User: The site on this target, a DUF4440 domain-containing protein from Bacteroidota, mixes greasy side chains with charged and polar ones across helices, strands and loops. How can a minibinder cover the former without stranding the latter?

Target sequence: MKTLKNITIALLLLTAAAVGSFTQKEHDKAADKKAIFKTLENYNLGWERRDVELTIKDYADSTDWTNAFGDRVRTKEELSILLKEVFSLDFVMSGKQNYASHDLTFLSDHIALLRSRNLREGQKYSSGKAMPDRDINHLRVYEKIDGQWKIVSHMISQAHLKK

Starting binder: MTEEEYIEAADDALWEAYILFTKLVAIKLTHGGKPDRDAVIAKALSLLKNPDSTLEELQEIVKKQKEAIAEFDRANS

Backbone model:
Amino acid sequence: MKTLKNITIALLLLTAAAVGSFTQKEHDKAADKKAIFKTLENYNLGWERRDVELTIKDYADSTDWTNAFGDRVRTKEELSILLKEVFSLDFVMSGKQNYASHDLTFLSDHIALLRSRNLREGQKYSSGKAMPDRDINHLRVYEKIDGQWKIVSHMISQAHLKK
Amino acid sequence: MTEEEYIEAADDALWEAYILFTKLVAIKLTHGGKPDRDAVIAKALSLLKNPDSTLEELQEIVKKQKEAIAEFDRANS
């Protein structure tokens, strides 16, 4: 009776320690994932509101940004100026975002890659006629700087029909 | 030209004008402005913001954008 009770108590303590350790590790990953997805939420809300400051809030000051056309800017300030012009374009801003997938990979405790696919639907030409849906891919490189996840590189591509 | 052909041509011109506009803005930010190039950027933006821009207007600005980029490329090659 005492021996079975001691084995049962030891198994419960061992299980509790394992659960505690797993829960702490998953909580740390969950916190980092939540912080990184918050940057994406800010970016998307900024686009919806045409709010440049919100869109780029989580970019590093020295960030590298490349659009689907191969054009590159190299600072948060330059990106701000470019997006100010882009946000004035109604056909670019029309339609809805549909995030088909996200793929987050941690390369270390301070470096992450986020791949996103955005199916842009319901855009209109300047005539008001519906545009075909667009398949847009994003690669964002994140660095944790002073406890905050910042976008240090962002590449955007758009899938085209192969003809 | 059918309505569908016009819409496809207008889509192509609109996106090409947008592509070349963003390229010219990126050139301005990283290599400095130039009066002729700045005028093309301003005209392109005006057409892209106008819901009544015609296919012909968009094709003309695409031509001017390509010329401005070609001049930049020659000067920096």

Expert: It has to match both shape and chemistry. The starting binder lays its first helix across the site, with support from the second. All structures and binding effects here are computed estimates that only experiments could confirm. Each variant is compared with the parent sequence, the best design up to that point.

User: What does Leu45Phe do in the binder's second helix?

Expert: It gives a poorer predicted binder. Leu45 rests on the target's Leu89, and the ring keeps that contact while adding Glu85. Elsewhere, binder Trp15 gains target Phe69 and binder Lys49 loses target Ser88. These shifts do not clearly explain the decline, and the change is dropped.

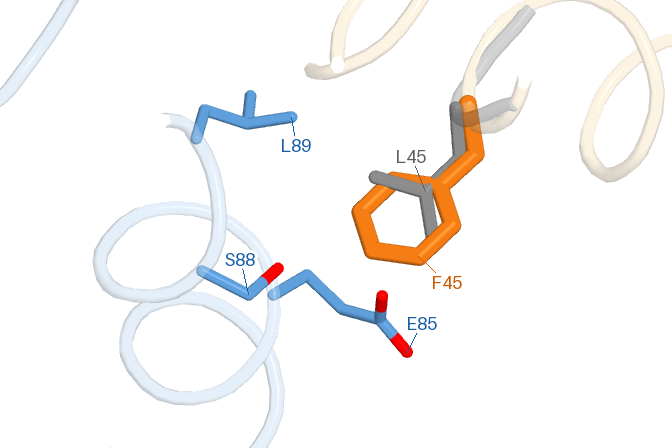
Leu45Phe near Glu85, Ser88 and Leu89, with the old side chain gray, the new one orange and target residues blue. Dashes in these pictures mark polar contacts in a single prediction; the description keeps to bonds found in a majority of the models.

User: And Ile19Tyr/Leu48Trp?

Expert: The pair is predicted to be severely damaging, leaving no reliable binding arrangement. In the parent, Ile19 in the first helix meets target Phe69, while Leu48 lies against target Leu89 and Phe91. Larger rings may crowd either spot, but the blame cannot be divided.

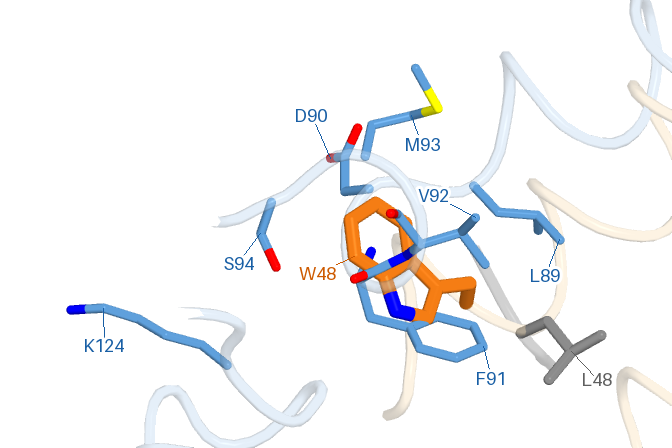
Leu48Trp, overlaid on the parent's pose, near target Leu89, Phe91 and Val92.

User: How about Leu14Asn, in the first helix?

Expert: It is computed to be strongly unfavorable, and the binder cannot be placed with confidence. Leu14 covers part of target Phe91, and a short polar amide is probably a poor substitute against that ring.

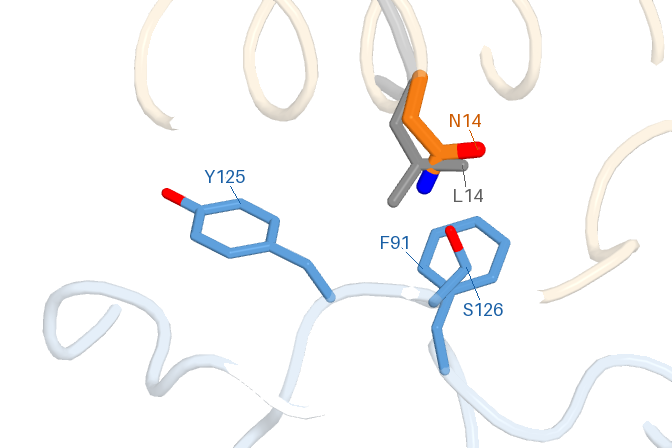
Leu14Asn, overlaid on the parent's pose, with target Phe91, Tyr125 and Ser126.

User: And Leu14Asp?

Expert: This too is predicted to destabilize the complex greatly, with no dependable pose. Aspartate is similarly short, and shedding water from its charge beside target Phe91 would likely be costly.

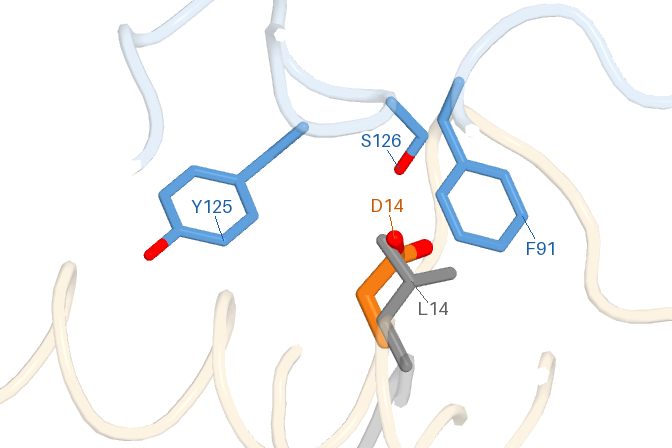
Leu14Asp, overlaid on the parent's pose, with target Phe91, Tyr125 and Ser126.

User: What about Glu3Ala/Leu45Phe?

Expert: That variant is a far poorer predicted binder, with an uncertain placement. Leu45Phe alone is milder, so Glu3Ala appears to add to the harm. Yet Glu3, at the start of the first helix, has no lasting hold on the target, so contacts do not explain why.

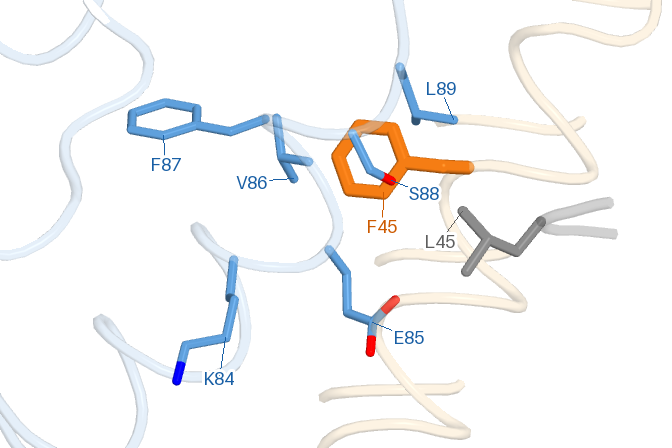
Leu45Phe from the paired variant, overlaid on the parent's pose, near target Glu85, Ser88 and Leu89.

User: What comes of Ile7Ala/Leu48Val?

Expert: The combination is predicted to be very damaging, and no convincing complex emerges. Both side chains shrink: Ile7 leans on target Lys129 in the parent, and Leu48 on Leu89 and Phe91. Lost nonpolar contact at either position could be responsible.

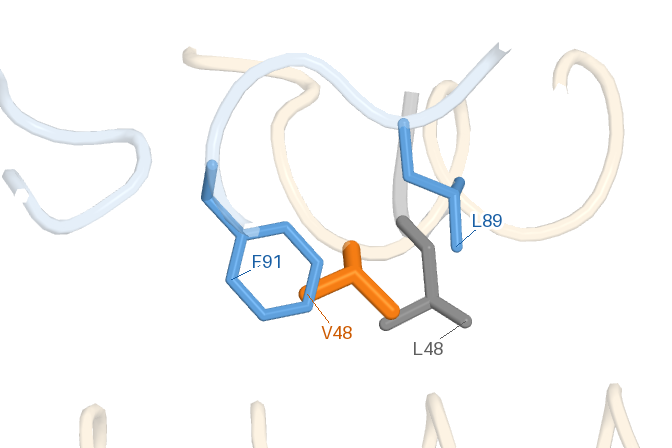
Leu48Val, overlaid on the parent's pose, with target Leu89 and Phe91.

User: And Leu48Phe on its own?

Expert: It is computed to be highly unfavorable, again without a trustworthy pose. Phenylalanine is hydrophobic like leucine, so the fit against target Leu89 and Phe91, or within the binder itself, probably depends on shape.

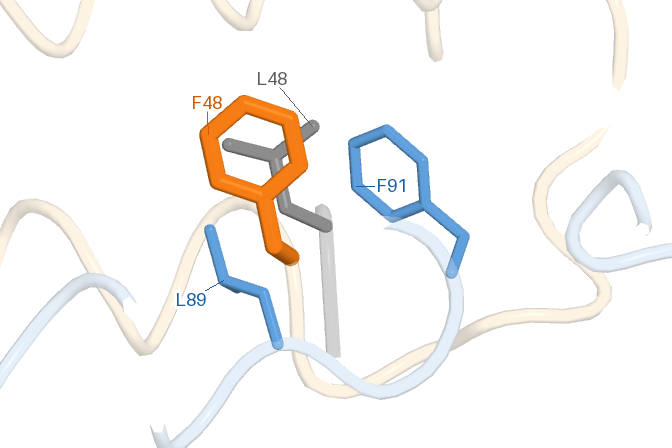
Leu48Phe, overlaid on the parent's pose, with target Leu89 and Phe91.

User: How does Glu3Asp/Asp11Leu fare?

Expert: It is predicted to destabilize the complex severely, leaving the binder's position unresolved. Asp11, in the first helix, touches and hydrogen-bonds to target Tyr125, and a leucine side chain cannot make that bond. This is a plausible cause, though Glu3Asp may contribute.

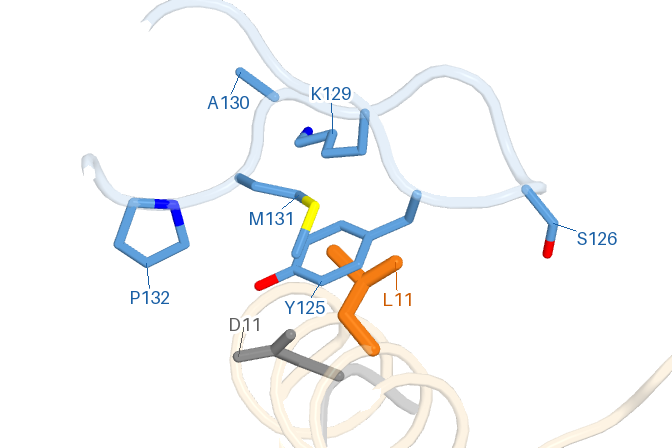
Asp11Leu, overlaid on the parent's pose, near target Tyr125, Ser126 and Lys129.

User: What about Thr30Asp, late in the first helix?

Expert: It makes a much poorer predicted binder, with no settled pose. Thr30 only grazes target Arg72 and Glu78. The new negative charge might repel Glu78, but it could also attract Arg72, so the explanation is tentative.

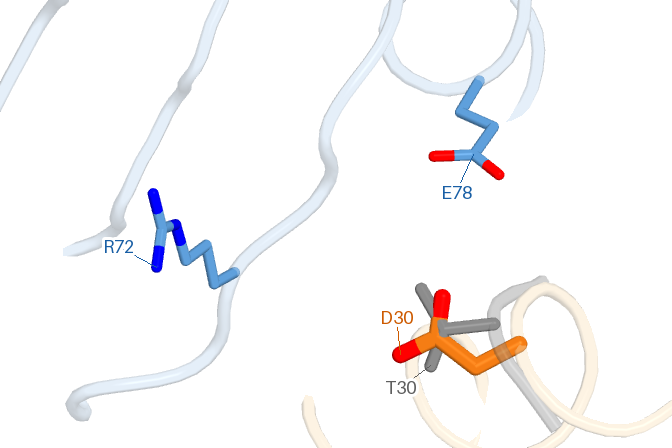
Thr30Asp, overlaid on the parent's pose, with target Arg72 and Glu78.

User: And Ser53His?

Expert: It is predicted to be very damaging, and the docking becomes unreliable. Ser53 sits in a binder loop with no steady target partner, so the interface offers no explanation. The starting sequence remains the parent.

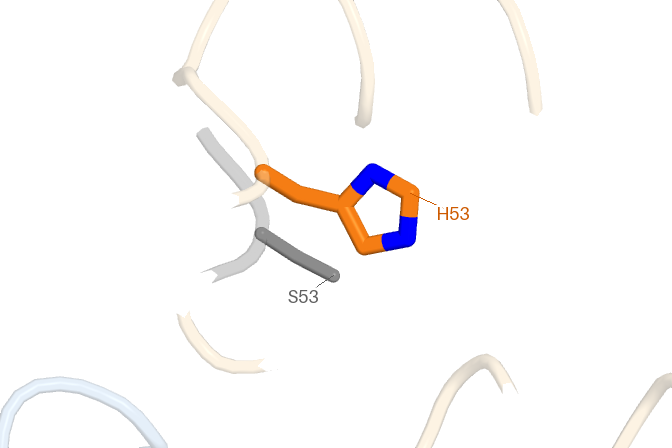
Ser53His, overlaid on the parent's pose, with no target residue near enough to be drawn.

User: What does Leu14Phe do?

Expert: It is predicted to be advantageous and is carried forward. The ring keeps leucine's contact with target Phe91 and extends to Ser126. Binder Asp11 gains hydrogen bonds to the side chain and backbone of target Ser127, and Trp15 picks up target Phe69, although Lys49 loses target Ser88. The longer reach may help seat the helix against the Ser126 loop.

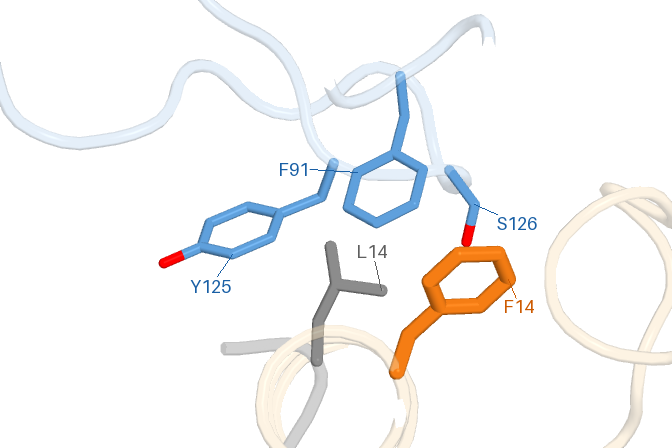
Leu14Phe with target Phe91, Tyr125 and Ser126.

User: How about Lys23His, in the first helix?

Expert: The change is computed to be strongly unfavorable. Histidine keeps this position's backbone hydrogen bond to target Asp71 and adds side-chain bonding and packing there. Binder Phe21 also gains target Leu89 and Ala26 gains Asp71, while Thr30 loses target Val73. The contacts do not account for so large a drop, though giving up a positive charge near Asp71 may matter.

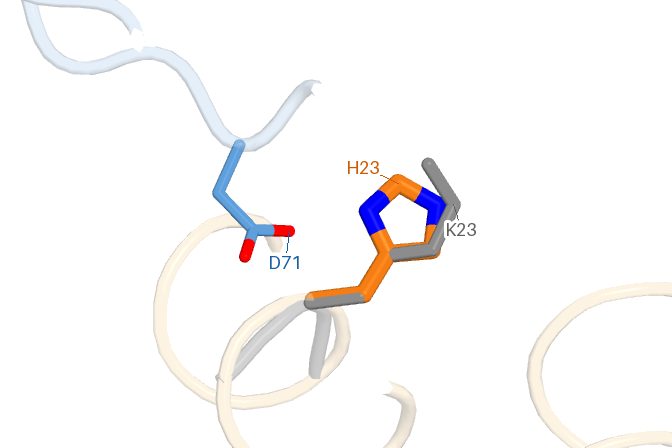
Lys23His beside target Asp71.

User: And Ile19Ser?

Expert: This is a better predicted binder and becomes the parent sequence. Serine still touches target Phe69, and binder Thr30 slips away from target Val73. No new contact explains the gain, but the position evidently needs no bulky hydrophobic group.

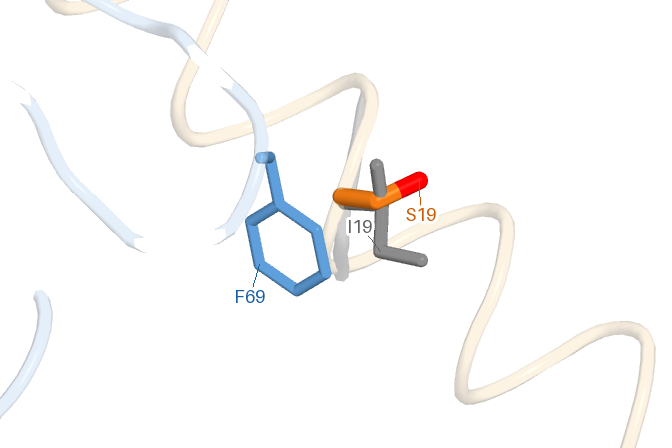
Ile19Ser beside target Phe69.

User: What about Phe21Tyr, in the same helix?

Expert: It is predicted to destabilize the complex substantially. Phe21 lies against target Glu85, whereas tyrosine hydrogen-bonds to it. Both partners must give up water to form that bond, which may not repay the lost packing.

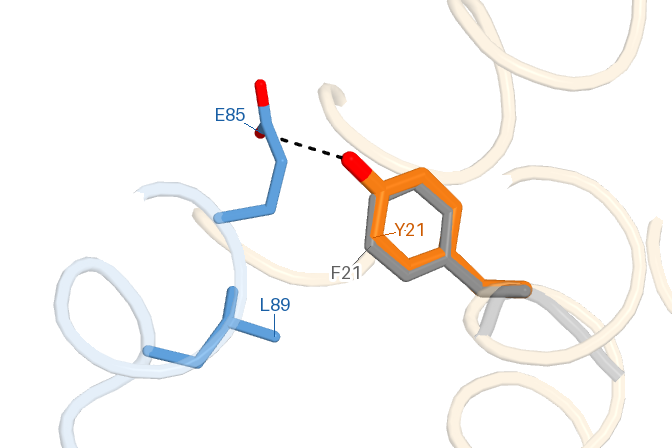
Phe21Tyr with target Glu85 and Leu89.

User: And Tyr18Leu?

Expert: Predicted binding is far poorer, and no credible pose remains. Tyr18, midway along the first helix, spans the target's hydrophobic patch of Phe69, Leu89, Phe91 and Val92. Leucine is probably too small to bridge it.

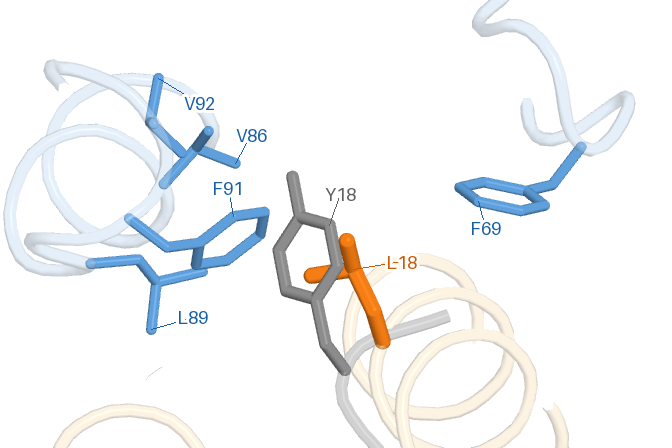
Tyr18Leu, overlaid on the parent's pose, among target Phe69, Val86, Leu89, Phe91 and Val92.

User: What does Ala26Ser do?

Expert: It is computed to be favorable and joins the parent sequence. Like alanine, serine at this first-helix position only brushes the target strand carrying Asp71, Arg72 and Val73. A hydroxyl may suit those partly polar surroundings, but no new bond appears to support that idea.

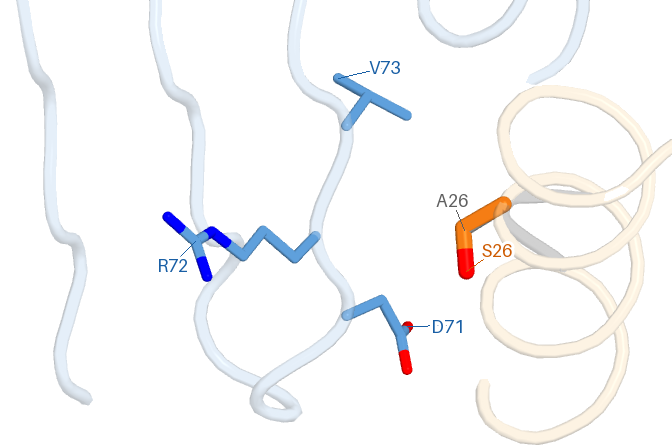
Ala26Ser near target Asp71, Arg72 and Val73.

User: How does Ile7Thr/Phe14Gln fare?

Expert: The pair is predicted to stabilize the complex, and both changes are kept. Gln14 still contacts target Phe91 and now hydrogen-bonds to the backbone and side chain of Ser126, while binder Asp11 loses its bond to the backbone of target Ser127. Position 7 only skims Ser127 before and after. Glutamine is longer than asparagine or aspartate, which may let it cover the ring and still reach a polar partner, but its contribution cannot be separated from that of Thr7.

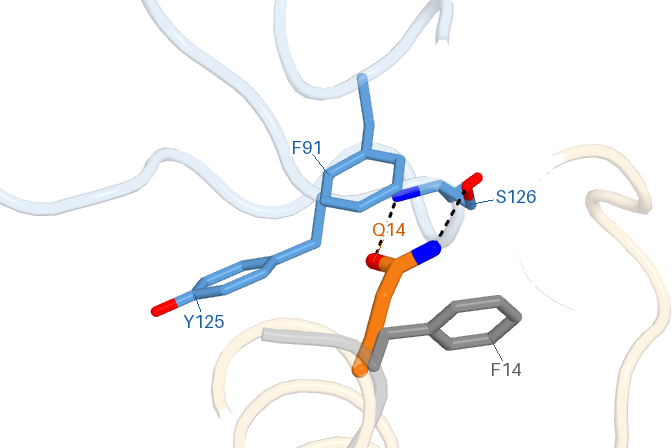
Phe14Gln with target Phe91, Tyr125 and Ser126.

User: And Ser19Glu?

Expert: It is predicted to be tolerated, with essentially no difference, so serine stays. Glutamate touches target Phe69 as serine does, perhaps keeping its charged tip in water.

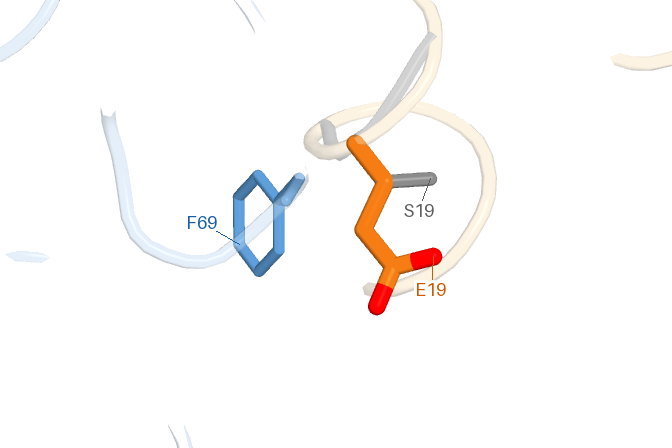
Ser19Glu beside target Phe69.

User: What about Ser26Thr?

Expert: The computed effect is neutral, and the parent is retained. The added methyl group turns a glancing approach into firmer contact with target Asp71 and Arg72, but brings no evident benefit.

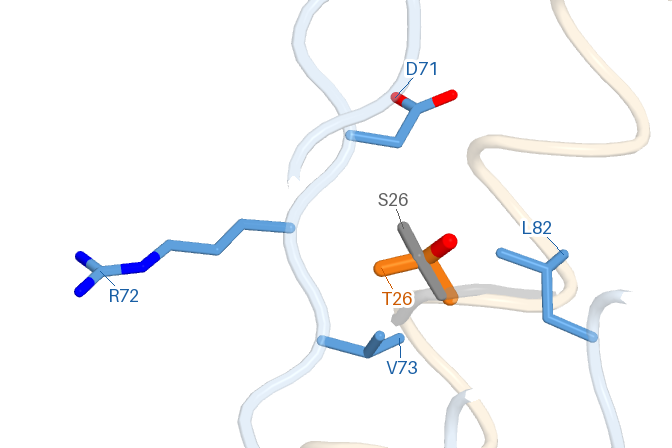
Ser26Thr with target Asp71, Arg72, Val73 and Leu82.

User: Which design comes out best overall?

Expert: The one carrying Ile7Thr/Leu14Gln/Ile19Ser/Ala26Ser relative to the start. It is a far better predicted binder, with a confidently modelled interface.

Final binder: MTEEEYTEAADDAQWEAYSLFTKLVSIKLTHGGKPDRDAVIAKALSLLKNPDSTLEELQEIVKKQKEAIAEFDRANS

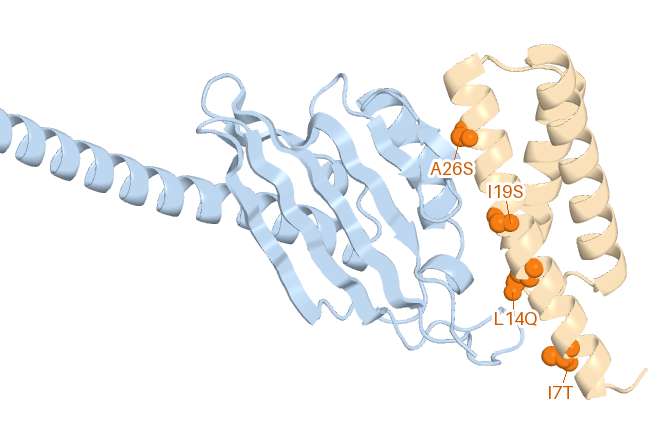
The final complex, with the target pale blue, the binder pale orange and side chains that differ from the start as orange spheres.

User: So what does this target want from a binder?

Expert: The predictions favor a hydrophobic center with well-placed polar groups around it. Binder Tyr18 and Trp15 supply large rings over target Phe69 and Phe91, and Leu48 fits against Leu89 and Phe91. Further along, Phe21 meets target Glu85, while Val25 and Leu29 cover the helix around Leu82, although those last positions, like Trp15, are not varied here.

Among the polar contacts, the favored design has Asp11 at target Tyr125 and Ser127, Thr22 bonding to Asn67 and Asp71, and Lys23 beside Asp71. Position 14 seems to need enough reach to meet both Phe91 and Ser126, as phenylalanine does, or glutamine in the company of Thr7. Serine suits positions 19 and 26, with glutamate and threonine, respectively, doing about as well.

The predictions argue against short polar residues at 14, shrinking Tyr18 to leucine, phenylalanine at 45 or 48, aspartate at 30 and histidine at the distant position 53. They also disfavor tyrosine at 21 and histidine at 23, where an added hydrogen bond comes with much poorer predicted binding.